Q: The target is a MazF family transcriptional regulator from Ignavibacteriota: MGAFTSGIVVLIPFPFSDLSQSKVRPALILAETKQNEYVLCQITSKAYSDSQAIEITNEDFQNGGLKKVSYVRTSKLFTGSGELFLSQAGELSNIKFNLIIDQIIQMFSSEKRKS

The starting minibinder, our first template, is: DELIEAQKKLMRLAGDKDLRGSKKFLRASKRFLRLAREDEERNGPLPYDDEGYTEKDSNIEIAFANAELRAMRKAQ

The predicted pose of the binder on its target:
């Protein structure tokens, strides 16, 4: 199974709440935390008025891509097993991935306690 | 359809606090994922379409991933 690394966009099967269809959802791998366990960001085709969402286009992929302009929801972090991943949709360029990581780091750094 | 029925069972289990993260939930999750992979091999990629996807669905996606991971850890 073993080639999923940070910066890869994976497709995860997701049962929508209406339960009438099976669809896939993309997610960005941010880090592997232990063997076959990952921290991910949600990716959507709409920003949902999320001021922290980062737009990605196919120009931002060094391999593969998504069929739509999409948004990395940097406030929507979650953990998951690699067993969820159906396939790799692509890999972000190092420049774009680093911008996303920098924004996440800044989000946490702004909360650091000073007392 | 076998994939859709597997999805429905999984979502019923995910919605039950007492069964979420259980071995029954894990078996249902594994069956759903296997069927999804087989479907993708036969029919090509499942569609990426988030029309109608809401913040509620975003929360469900996170809860589902967490429950599946927790169930796998218990099954070790």

Where do they meet?

A: Binder helices 1 and 2 lie against the target's P13 to S22 stretch and its L84 and L86. The following binder loop runs past target R25, S45 and K46, and helix 3 covers target F14, Q42 and F78. Nothing here is measured: every structure and binding effect is a model's prediction.

Q: Do L3->E, Y48->D and E51->L hurt or help binding?

A: They are predicted to hurt badly. Binder L3 in helix 1 rests on target S22; in the loop, Y48 lies on target P26 and E51 pairs with target K46. The design has no reliable pose, so blame is hard to assign.

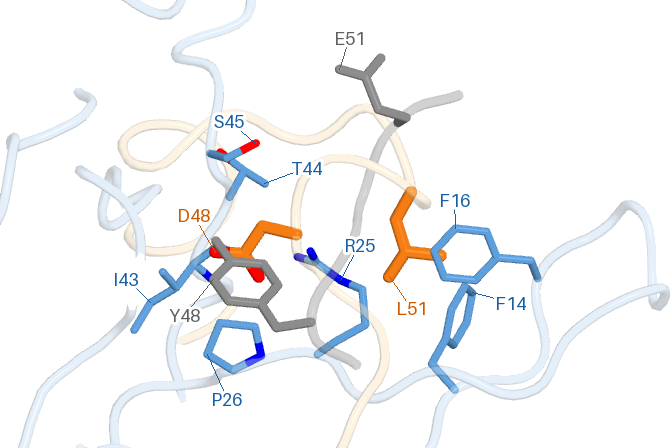
Y48->D and E51->L overlaid on the template near target R25, P26 and S45, with old side chains gray, new ones orange and target residues blue. The close-ups each come from a single predicted structure, whose polar contacts are dashed; the text follows the consensus of the predictions, so the two can differ.

Q: Do D50->N, E55->R and M72->A give the target a stronger partner?

A: No, a far weaker one is predicted, with no dependable pose. Binder D50 forms a salt bridge with target R25, and E55 in helix 3 with target R73 and K76. Neutralizing one acid and reversing the other plausibly costs both attractions, while M72->A shortens a side chain touching target S81 and E83.

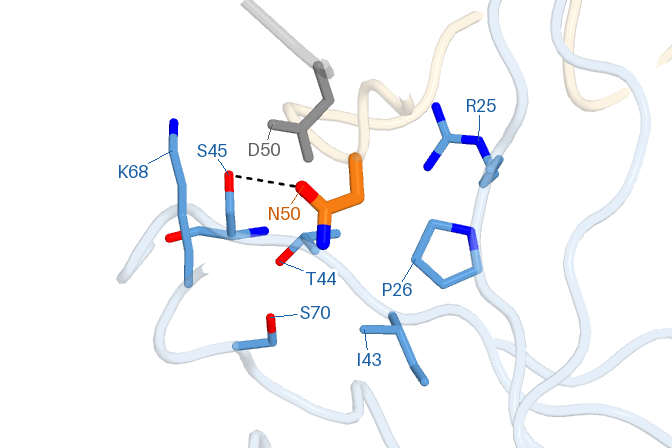
D50->N near target R25, T44 and S45.

Q: What do L33->F and E68->K do to the interaction?

A: Nothing notable; it is predicted to hold. In helix 2, phenylalanine covers target P13 and L84 as leucine does. In helix 3, lysine keeps the contact with target L84 and reaches E83. The template stays.

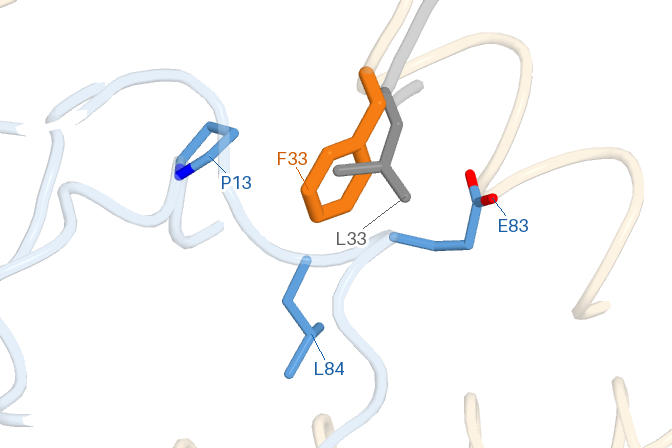
L33->F beside target P13, E83 and L84.

Q: Is the design with E40->F and G52->N a downgrade?

A: No, a predicted upgrade, and the new template. Binder E40 in helix 2 only grazes target L86 and S87, whereas phenylalanine settles against both. Covering a leucine with a nonpolar ring is the likelier gain, since the loop's new N52 hardly reaches target D18, but neither swap appears alone.

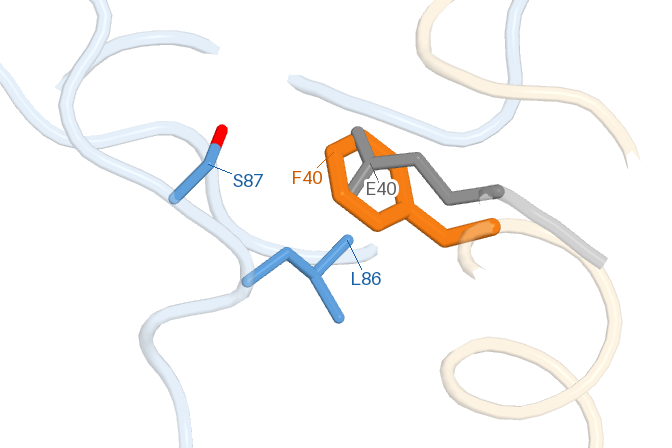
E40->F beside target L86 and S87.

Q: Do F32->Y and L46->I hurt or help?

A: Neither, by prediction. Tyrosine in helix 2 keeps target P13 and P15, gives up F14 and hydrogen-bonds to S22, apparently an even trade. Binder loop position 46 loses only a faint touch on target V24.

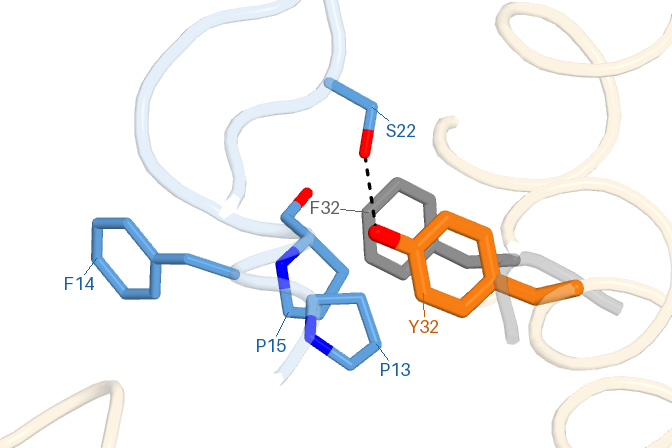
F32->Y among target P13, F14, P15 and S22.

Q: Do F32->Y, S58->A and L69->A make a stronger partner?

A: No, an equivalent one is expected. Tyrosine again bonds to target S22. In helix 3, A58 loses serine's side-chain bond to target Q42 but keeps the backbone one, and A69 trades target E37 and S81 for G80. The lost contacts look dispensable here.

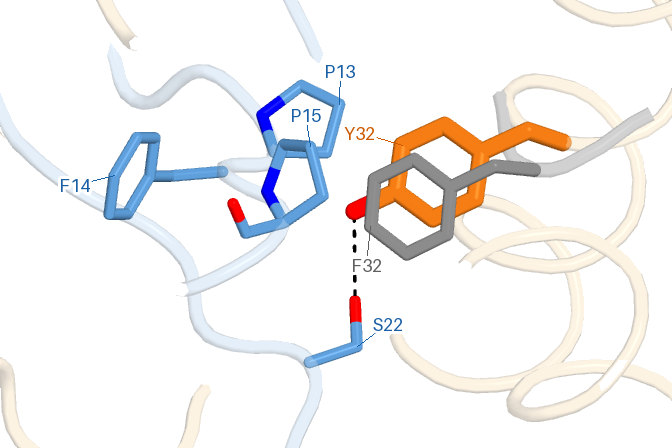
F32->Y near target P13, P15 and S22.

Q: What happens to the interaction with Y48->F and L69->A?

A: It holds in the prediction. Binder F48 cannot hydrogen-bond to target S70 but still lies on P26, T44 and S45, suggesting the ring matters more than the hydroxyl. Binder A69 touches just target G80.

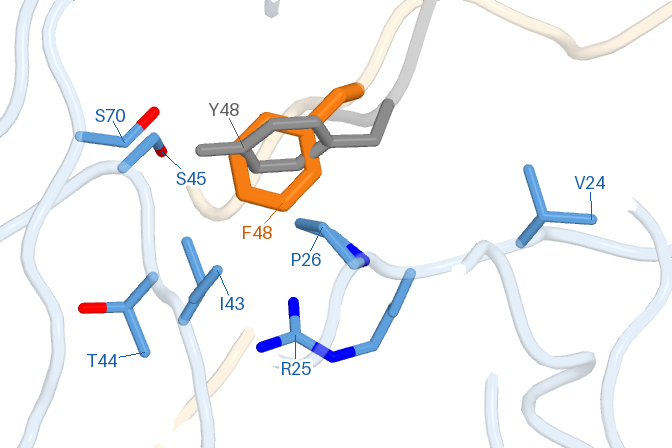
Y48->F near target P26, T44, S45 and S70.

Q: Should Y53->E with E55->F count as a downgrade?

A: Yes, a large predicted one, without a trustworthy pose. The loop's Y53 normally nestles against target F14, F16, R25 and T44, and an acid is probably a poor match for those phenylalanines. Binder F55 also cannot form salt bridges with target R73 and K76.

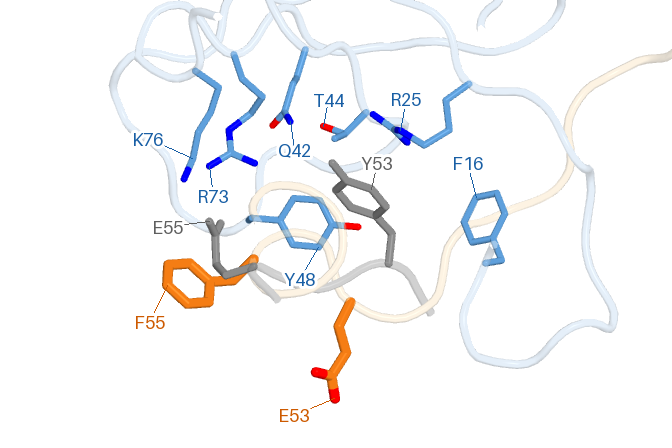
Y53->E and E55->F overlaid on the template near target F16, R25, R73 and K76.

Q: Do L3->I, D39->Y and D50->Q help or hurt?

A: They hurt predicted binding. Binder Q50 rests on target T44 and S45 but lacks aspartate's salt bridge to R25 and hydrogen bonds to S45, the likeliest cost. Binder I3 slips off target K23, and position 39 in helix 2 hardly engages either way.

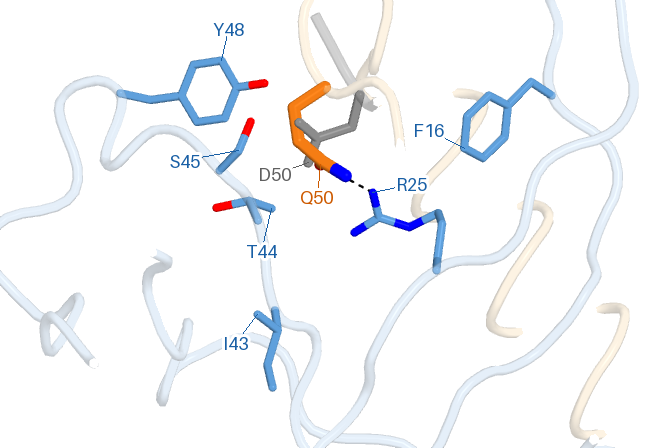
D50->Q near target R25, T44 and S45.

Q: Does the target get a stronger partner from N59->D and E68->Y?

A: Yes, a stronger one is predicted, and it becomes the template. Where glutamate touches only target L84, binder Y68 spreads over S81, E83 and L84 and hydrogen-bonds to E83. Also in helix 3, D59 brings a negative charge just within reach of target K76. Either could contribute.

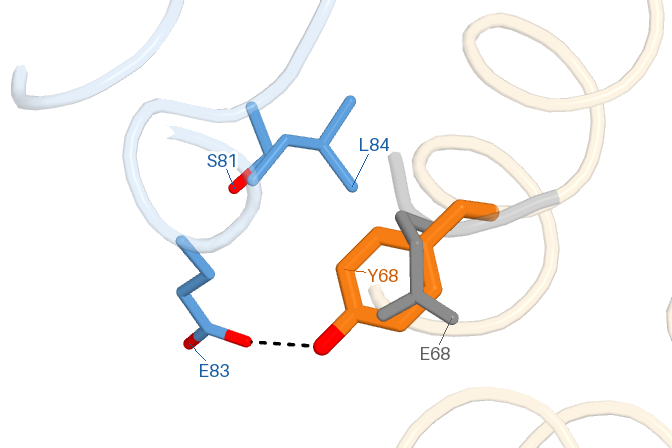
E68->Y beside target S81, E83 and L84.

Q: How do I4->M, K30->H and Y68->S affect the interaction?

A: They loosen it greatly in the model. Serine is too short to replace the tyrosine's contacts and merely brushes target L84. Binder M4 in helix 1 also loses isoleucine's hold on target S20 and Q21, and H30 in helix 2 loses a faint touch on target E83.

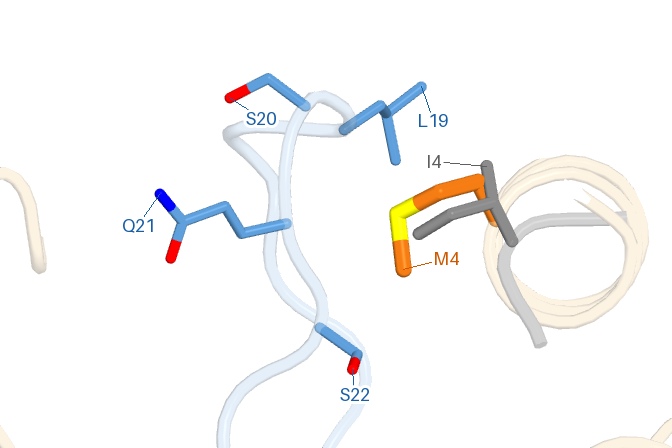
I4->M near target L19, S20 and Q21.

Q: Are K8->Y, N52->Q and S58->L a downgrade?

A: No, a predicted upgrade, carried forward as the template. Binder L58 keeps the backbone bond to target Q42 and fills space among target F14, R25, T44 and Y48, while neighboring binder D59 gains a salt bridge to target K76. That filling probably explains the gain, since Y8 in helix 1 leaves target L19 and Q52 makes no lasting contact.

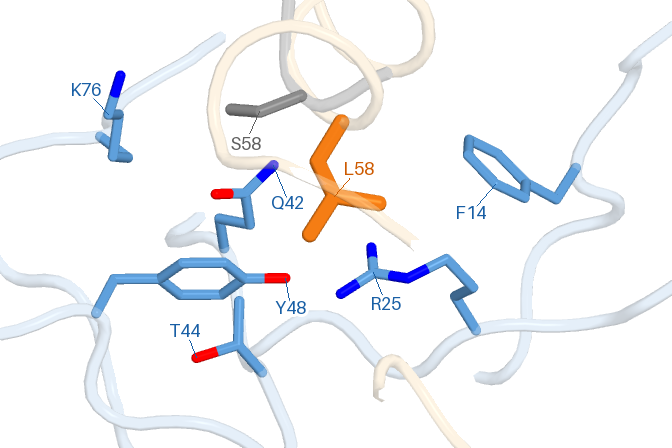
S58->L among target F14, R25, Q42, T44 and Y48.

Q: Do E51->H, E55->R and D59->F hurt or help?

A: They are expected to hurt severely, and no credible pose emerges. All three remove binder acids facing basic target residues: K46, R73 and K76, respectively. Arginine at 55 may add outright repulsion.

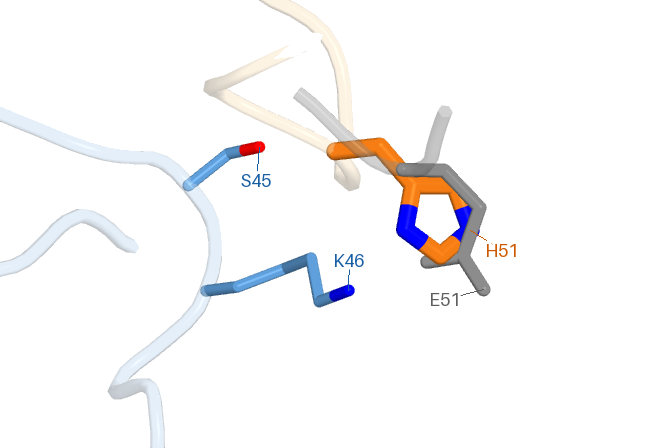
E51->H overlaid on the template near target S45 and K46.

Q: Do F40->M and L69->A offer a stronger partner?

A: No, a weaker one, as modelled. Binder F40 spans target L11, L86 and S87, while methionine reaches only L86. Binder A69 loses packing around target T79 too, but earlier designs tolerate that swap, which points toward the missing ring.

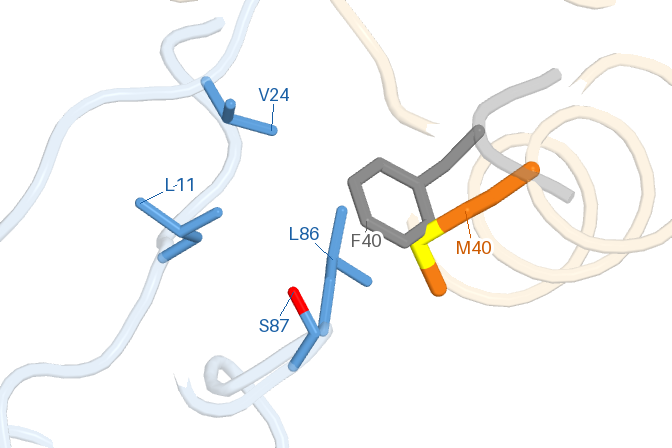
F40->M near target L11, L86 and S87.

Q: What do E51->F and I60->V do to the interaction?

A: They loosen it sharply, by prediction. Binder F51 loses the backbone hydrogen bond to target K46, and the shorter V60 in helix 3 no longer reaches target F16. Binder Y53 and L58 also lose target F14, so the disturbance seems to spread.

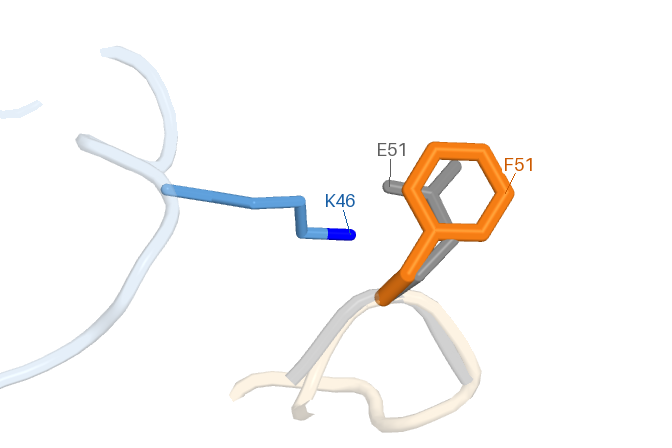
E51->F beside target K46.

Q: Is Y48->W with A65->T a downgrade?

A: Yes, a steep computed one. Binder W48 still lies on target P26, T44 and S45 but loses tyrosine's hydrogen bonds. Since phenylalanine is tolerated, bulk is a likelier problem than the missing hydroxyl. In helix 3, T65 keeps target F78 and adds L84, so the contacts leave the size of the drop unexplained.

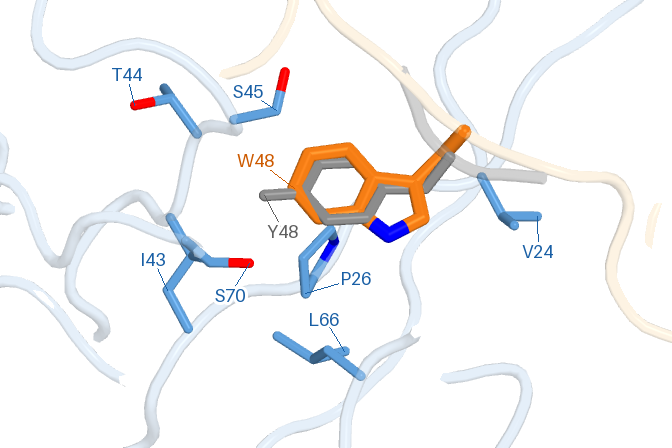
Y48->W near target P26, T44, S45 and S70.

Q: Do L10->H and R37->H help or hurt?

A: They hurt heavily in the prediction. Binder R37 in helix 2 hydrogen-bonds to the backbone of target F85 and L86; the shorter histidine keeps only the F85 bond. Position 10 in helix 1 loses a slight touch on target P15. These modest changes do not fully explain the result.

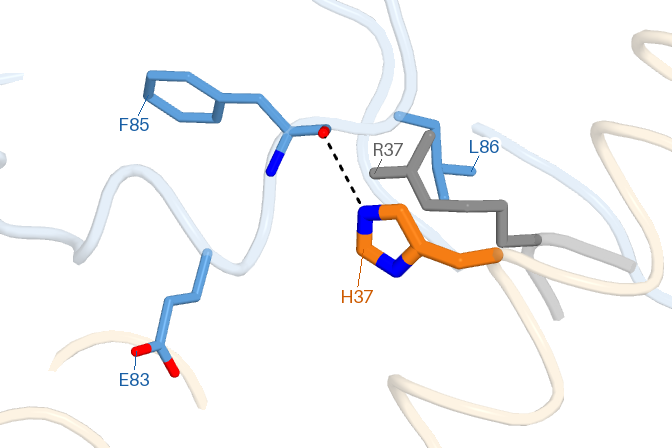
R37->H near target E83, F85 and L86.

Q: Do I4->Y, E51->P and Y68->N yield a stronger partner?

A: No, a much weaker one is expected. Binder Y4 gains packing on target L19, but N68 gives up target S81 and E83 for L84. Binder P51 loses the backbone bond to target K46, and neighboring D50 loses bonds to target S45, perhaps because proline distorts the loop.

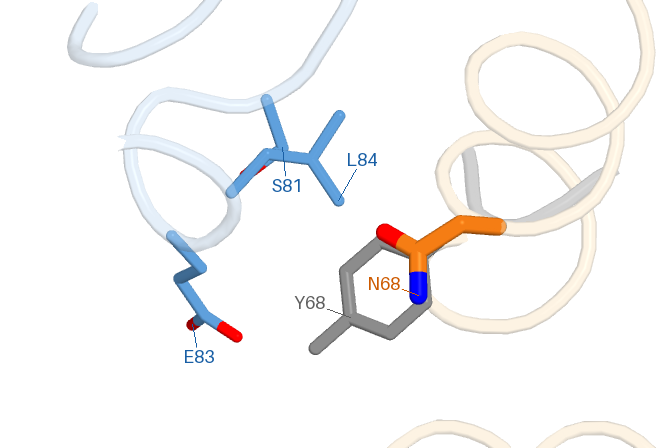
Y68->N near target S81, E83 and L84.

Q: What do E51->D and L69->A do to the interaction?

A: Nothing notable is predicted, so the template stays. Binder D51 preserves both the negative charge and the backbone bond to target K46. Binder A69 only skims target E37, T79 and S81, again at no apparent cost.

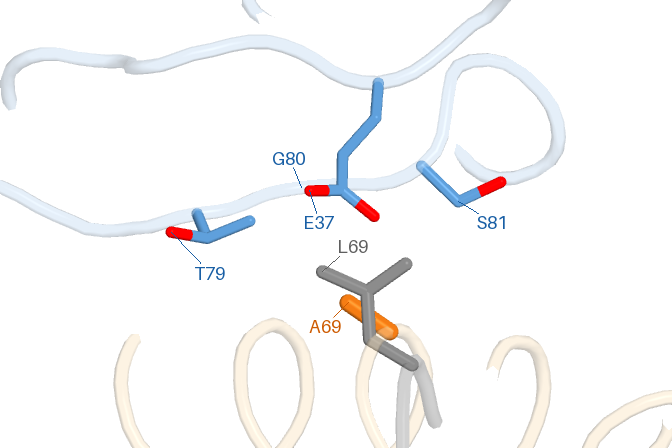
L69->A near target E37, T79, G80 and S81.

Q: Which design comes out best overall?

A: The template carrying K8->Y, E40->F, G52->Q, S58->L, N59->D and E68->Y. It has a confidently modelled interface and is predicted to bind far better than the start: DELIEAQYKLMRLAGDKDLRGSKKFLRASKRFLRLAREDFERNGPLPYDDEQYTEKDLDIEIAFANAYLRAMRKAQ

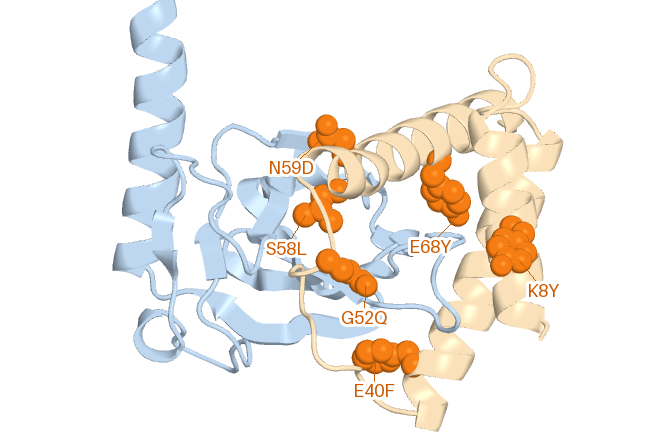
The final complex, with the target pale blue, the binder pale orange and side chains that differ from the start as orange spheres.

Q: What does this target want from a binder?

A: The predictions favor well-fitted nonpolar side chains combined with acids, though grouped swaps make each position's role an inference. Binder F40 covers target L11 and L86, L58 fills the space by target F14 and T44, and Y68 lies over target S81 and E83. The loop favors tyrosine or phenylalanine at 48, against target P26, and Y53 against target F14 and F16.

Acids are favored at binder 50, 51, 55 and 59, facing target R25, K46, R73 and K76, as is the long R37 that reaches the target backbone. Binder positions 32, 33 and 69 look more forgiving.

The predictions argue against removing or reversing those negative charges, putting aspartate or tryptophan at 48 or proline at 51, and replacing the rings at 40, 53 and 68 with smaller side chains.